# Side-chain changes in a minibinder against adenylate kinase

The target is adenylate kinase from Bacillales.

Target sequence: MKKEIPKKIHIIGSVGSGKTTLAKELSSKLEMPYYELDNVVWIRNKSGDIRRTEQEREDYLNSIIQSESWIIEGVHNEDWVSNCFHSADLIIFLDTKYSIRTYRIIKRFLKQKLRLEKSNYKPTIEIFLKMFKWNRYFENIGKVNFFNKYAIHKDKIVLITHTNQIKKFIN

Starting binder sequence: GFSPEELAARKAIYERVLPKLIRYTFRNFGKDYLTAEVKREDRDIMRAEYKKDGPLASDLLADLDDDFDLD

The predicted pose of the binder on its target:
């Protein structure tokens, strides 16, 4: 990994890991734009979110990664995201503990239900329960699949368990 | 947005409900994550996160109990 400040950063982590908070903090500190992969999949609209086609999301993602600098965060590690990992100077794998992620899912759900926090989606009990299923999938399957699939990028992957550990990799 | 009074009322409900929702959720949906094997380190981190949120109000709990019965 270069000693210079990375200009192309990908943050991968499960729901409740703190990946969006980290992306915003890095964006502010490094003065770089950040993008959420969920907003690449979905066009956010007041009258209802519109899912992009596979070609549209890949075209949009490619336009982002061709720019001079970027921070991308998401849970996705499918083939359509692979060019993002290839182009990145630094890949941050945010491996926040299960207990912390579970606590954060509960806290976020309650805040969103009370409208004390904005949400990209309606905070239903169905989505709340699905977040635990997604979190289990990530831990048992998604994490292993990521490291196996993207082993070629090993030298630029940094595994952290807490966001305060990132300072030593960007300074 | 909410008036200051409405915002304060919602924050009070949040402070009263959060620990009850944590207990209920971990008991019913998080047992794979919170076994006797949860390390002391994890508990300390969770305790620190919990302290940042303060106490919660009780009035929302009845509404949230209904939400847990949905598919």
């Amino acid at each position: 990994m270069k000693k210079e400040i990375p200009k192309k950063i990908h943050i991968i982590g499960s729901v409740g890991s703190g990946k969006t908070t980290l992306a915003k903090e890095l964006s502010s500190k490094l003065e770089m734009p950040y993008y959420e992969l969920d907003n690449v999949v979905w066009i956010r609209n007041k009258s209802g979110d519109i899912r992009r086609t596979e070609q549209e999301r890949e075209d949009y993602l490619n336009s982002i990664i061709q720019s001079e600098s970027w921070i991308i965060e998401g849970v996705h590690n499918e083939d359509w995201v692979s060019n993002c990992f290839h182009s990145a100077d630094l890949i941050i794998f945010l491996d926040t503990k299960y207990s912390i992620r579970t606590y954060r899912i509960i806290k976020r759900f309650l805040k969103q239900k009370l409208r004390l926090e904005k949400s990209n989606y309606k905070p239903t009990i169905e989505i709340f329960l699905k977040m635990f299923k997604w979190n289990r999938y990530f831990e048992n399957i998604g994490k292993v699949n990521f490291f196996n699939k993207y082993a070629i990028h090993k030298d630029k992957i940094v595994l952290i368990t807490h966001t305060n550990q990132i300072k030593k990799f960007i300074n | 947005g909410f008036s200051p009074e409405e915002l304060a009322a919602r924050k009070a409900i949040y402070e009263r409900v959060l620990p009850k929702l944590i207990r209920y959720t971990f008991r019913n949906f998080g047992k794979d994550y919170l076994t006797a094997e949860v390390k002391r380190e994890d508990r300390d981190i969770m305790r620190a996160e919990y302290k940042k949120d303060g106490p919660l109000a009780s009035d929302l709990l009845a509404d949230l109990d209904d939400d847990f019965d949905l598919d």

All structures here are computed rather than measured, and each effect on binding is a judgment drawn from how the modelled interface is rated.

1. The first round makes F29Q+Y33M in the loop after the binder's first helix, and predicted binding is improved. Position 29 trades the target's L129 for F132. At position 33, tyrosine reaches only the target's Y98, whereas methionine also meets S99 and T102. A flexible side chain may settle against that helix more easily than a ring, though neither change is tested alone. Both are carried forward in the template, the best design so far.

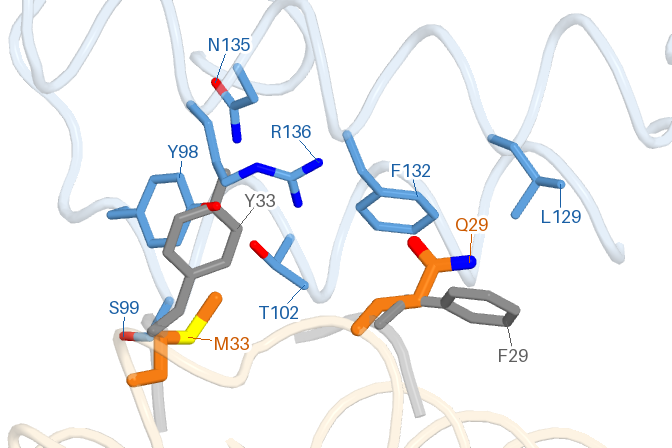
Y33M+F29Q near target Y98, S99, T102, L129 and F132, with old side chains in gray, new ones in orange and target residues in blue. Only one of the repeated predictions is pictured each time, with dashes for its possible hydrogen bonds; the text follows the consensus of the predictions, so the two can differ.

2. With I22T, in the first helix, the design is expected to be a much weaker binder. Isoleucine lies against the target's Y103 and I106, while the threonine variant cannot be placed on the target with any certainty. A smaller, more polar side chain probably covers this hydrophobic patch poorly. The template keeps I22.

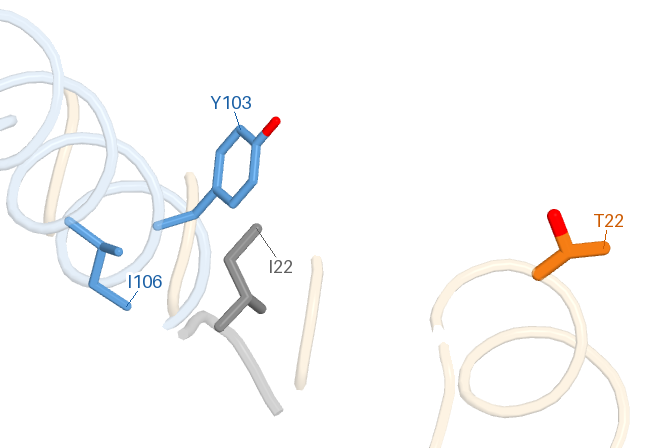
I22T beside target Y103 and I106, with the variant superimposed on the template's pose.

3. Y14W+E49S, in the first and second helices, is predicted to impair binding. Tryptophan keeps the target's L110, K111 and L114 but exchanges L116 for K107. Serine gives up the glutamate's salt bridge to target K107 and its contact with Y103. The binder also shifts, losing contacts with target S99 and I100 and a hydrogen bond from its own D53 to target Y103. The bulkier ring, the lost charge or both could be responsible, and neither change is kept.

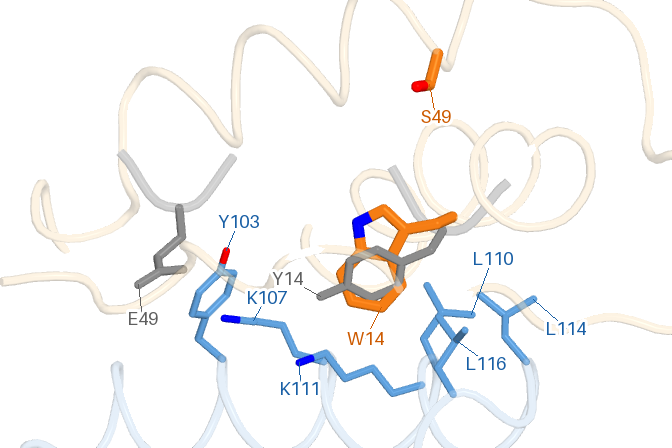
Y14W+E49S with target Y103, K107, L110, K111, L114 and L116.

4. I45M, in the second helix, leaves predicted binding essentially unchanged. Isoleucine touches the target's I100, and methionine finds no lasting partner. As the binder shifts, its L21 gains target L110, while contacts with target L116, F132 and Y98 drop away. The I100 contact seems dispensable, but the template stays as it is.

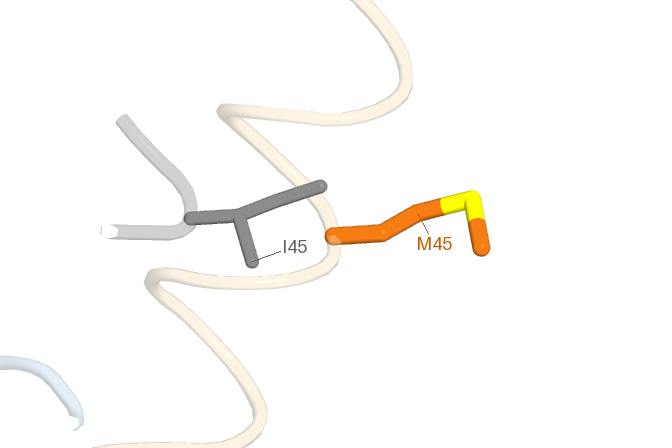
I45M, with the earlier binder superimposed on the new pose.

5. The loop change Q29I is predicted to make little difference to binding. Isoleucine retains the target's F132 and adds L129, both suitable partners for a hydrophobic side chain. However, the binder sits differently on the target, so the added contact cannot be read as a simple local gain. Q29 stays.

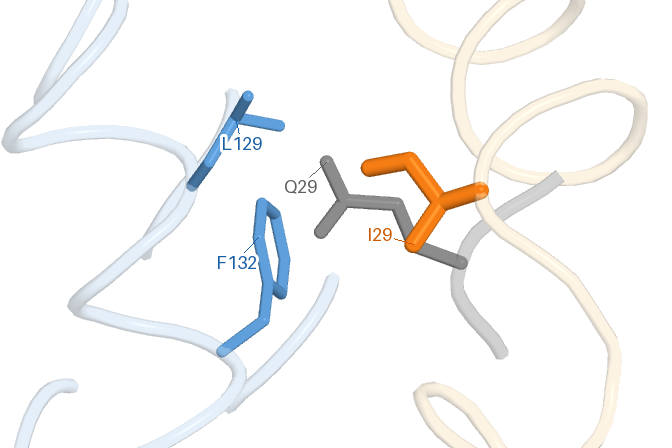
Q29I next to target L129 and F132.

6. T25V, in the first helix, is predicted to improve binding. Valine has nearly the shape of threonine, with a methyl in place of the hydroxyl. It keeps the target's I106 and F132 and also reaches F128. Removing a polar group from such oily surroundings is the likely benefit, and it apparently outweighs contacts lost by the binder's Q29, M33 and E49. V25 joins the template.

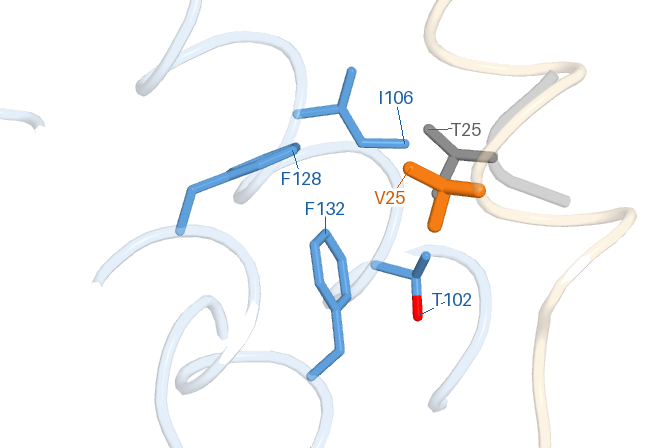
T25V among target T102, I106, F128 and F132.

7. After Y14F in the first helix, predicted binding is about the same. Phenylalanine rests on the target's L110, K111 and L114, as tyrosine does in this template, and adds K107 and L116. This suggests that the ring does the work and the hydroxyl matters little. The template retains Y14.

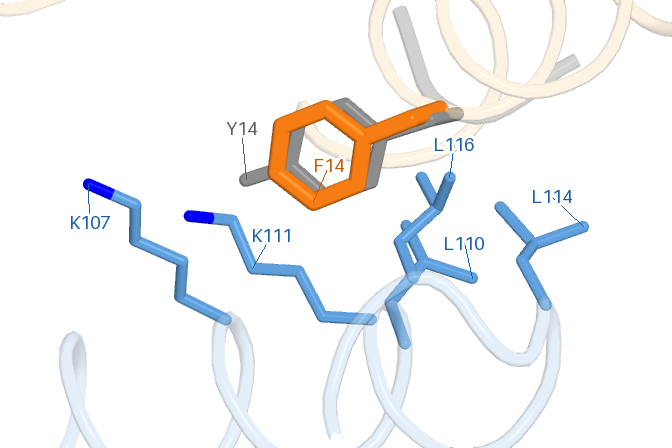
Y14F against target K107, L110, K111, L114 and L116.

8. K31Y, in the loop after the first helix, has no appreciable effect on predicted binding. Lysine and tyrosine each only graze the target's R136, so the position is probably too peripheral for either charge or ring to count. The change is dropped.

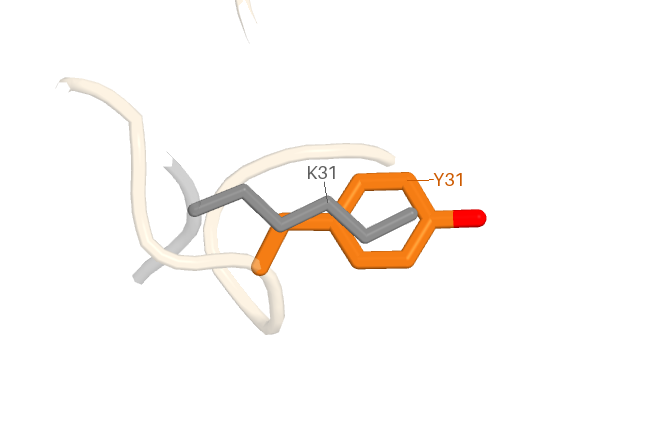
K31Y in the binder's loop.

9. The variant carrying L64E+D67E, in the third helix, is expected to be a weaker binder. In the template, L64 and D67 both lean on the target's I125, and D67 hydrogen-bonds to its backbone. The variant adopts another pose, with E64 against target T21 and E67 lacking a consistent partner. Putting a charge on a hydrophobic contact could be costly, as could lengthening a side chain that forms a hydrogen bond, and this round cannot separate them. Neither is kept.

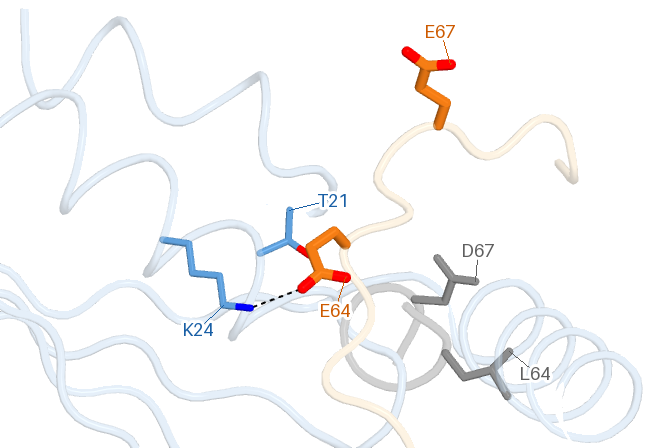
L64E+D67E with target T21 and K24, the earlier binder overlaid on the new pose.

10. With D42V in the second helix, predicted binding is greatly improved. Aspartate has no stable partner in the template, whereas valine nestles against the target's I125 and F128. Nearby, the binder's V38 gains target L129 and its K39 gains I125. Binder Q29 also forms a backbone hydrogen bond with target R136, although V25 loses target F128. The likely explanation is that a carboxylate is costly to bury here, and replacing it lets the helix close onto the hydrophobic surface. V42 enters the template.

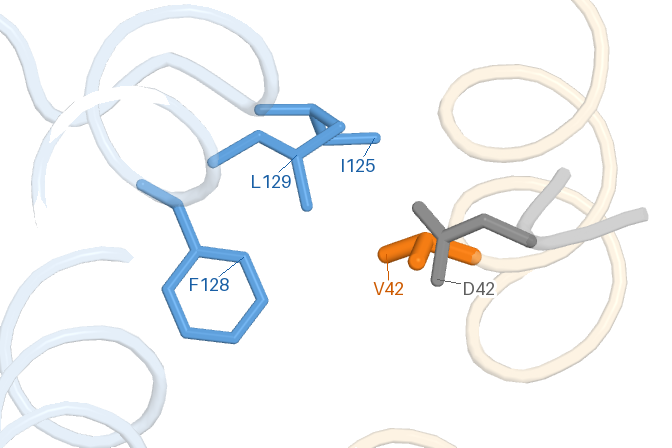
D42V facing target I125, F128 and L129.

11. L34F+Y50F, in the loop and second helix, is predicted to be about neutral for binding. F34 extends from the target's K130 to E126 and L129, but the binder's K39 loses its salt bridge to E126, so gain and loss may cancel. Position 50 touches target L114 with or without its hydroxyl. The template is unaltered.

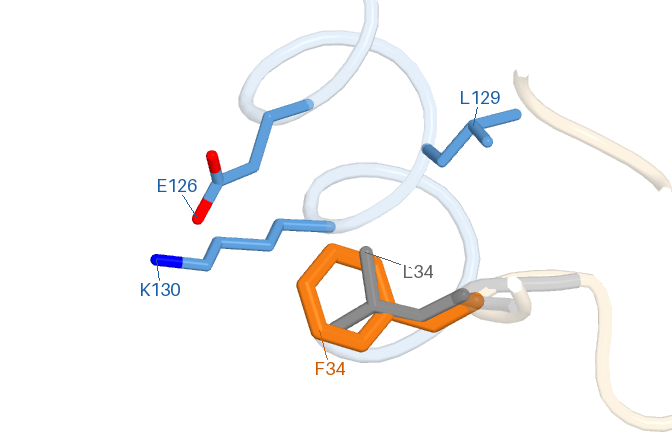
L34F alongside target E126, L129 and K130.

12. V42I+M46L, both in the second helix, leaves predicted binding roughly where it is. Isoleucine keeps the target's I125 and F128 and adds L129, while leucine keeps target F109 and lets go of K113. Elsewhere, binder K39 loses target L129, and binder L64 loses target I125. Both sites appear to tolerate a similar aliphatic side chain, and the pair is not adopted.

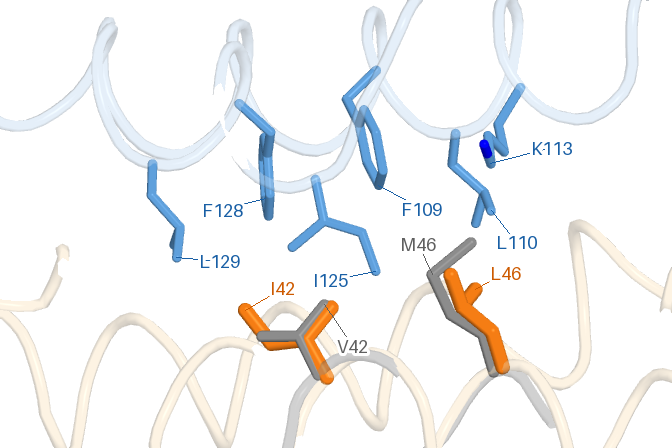
V42I+M46L with target F109, K113, I125, F128 and L129.

13. The I13L+M46L variant is expected to bind about as well as the template. In the first helix, L13 meets the target's L114 just as isoleucine does, which fits a swap between isomers. L46 again holds target F109 without K113. The binder's V25 regains target F128, and its L64 loses I125. Neither change is carried forward.

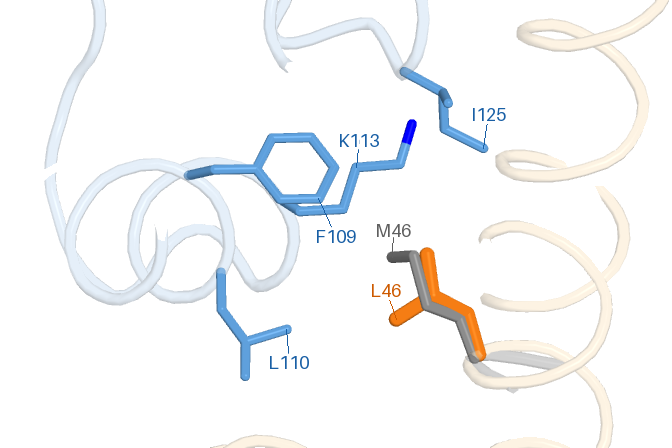
M46L, from the I13L+M46L variant, near target F109, L110, K113 and I125.

14. When M46L is made alone, predicted binding is effectively unchanged. The target's F109 remains covered, while the contacts from position 46 to target K113 and from binder L64 to target I125 disappear. These two seem to contribute little, and M46L is unlikely to be masking a sizeable effect of V42I or I13L in the paired rounds. M46 stays.

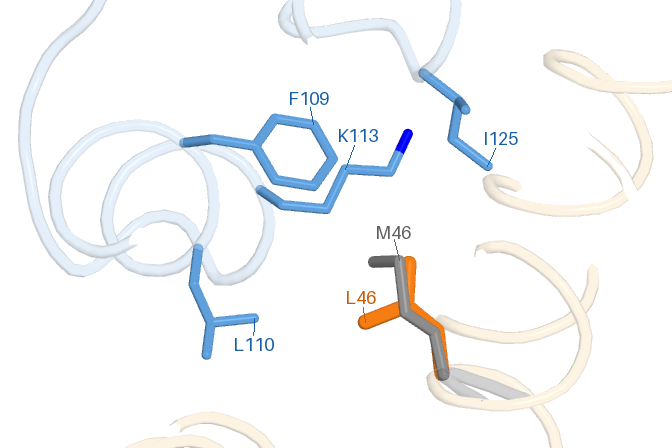
M46L alone, near target F109, L110, K113 and I125.

15. M33F, in the loop, is predicted neither to improve nor to impair binding appreciably. In this template methionine lies on the target's L129 and F132, different partners from those in round 1, and phenylalanine covers the same pair. The binder gains a salt bridge from D59 to target R115 and contacts from L34 and D67, while its Y14 loses target L116. The contacts do not explain why these additions bring no benefit. The template keeps M33.

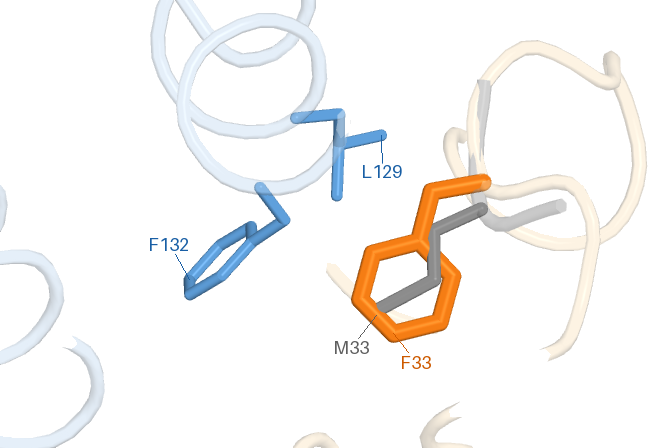
M33F against target L129 and F132.

The best design overall is the template from round 10, which carries T25V+F29Q+Y33M+D42V. Its interface is modelled with confidence, and it is expected to be a much stronger binder than the starting design.

Final binder sequence: GFSPEELAARKAIYERVLPKLIRYVFRNQGKDMLTAEVKREVRDIMRAEYKKDGPLASDLLADLDDDFDLD

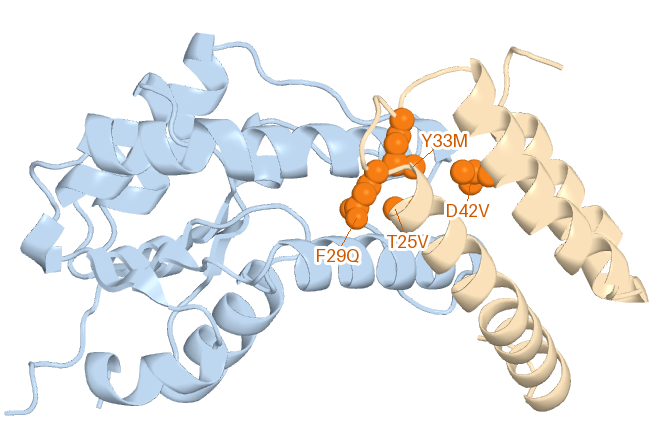
The final complex, with the target in pale blue, the binder in pale orange and the side chains changed from the start as orange spheres.

The predictions favor a binder that covers two hydrophobic stretches of the target, Y103 to L114 and I125 to F132. On the binder's first helix, that means a ring at position 14, where tyrosine and phenylalanine serve equally, isoleucine at 22 against target Y103 and I106, and valine at 25 against target I106 and F132. The binder's I13, V17, L18, L21 and F26 complete this face. On the second helix, they favor a branched hydrophobic residue at 42 against target I125 and F128, and methionine or leucine at 46 against target F109. Loop position 33 accepts methionine or phenylalanine.

Polar contacts border this core: binder K39 pairs with target E126, binder D63 and D67 pair with target K113, and D67 also hydrogen-bonds to the backbone of target I125. The predictions argue against polar side chains within the core, specifically threonine at 22 or 25 and aspartate at 42, and against the combinations Y14W+E49S and L64E+D67E. Extra aromatic rings in the loop and swaps between similar hydrophobic residues are tolerated but bring no predicted gain.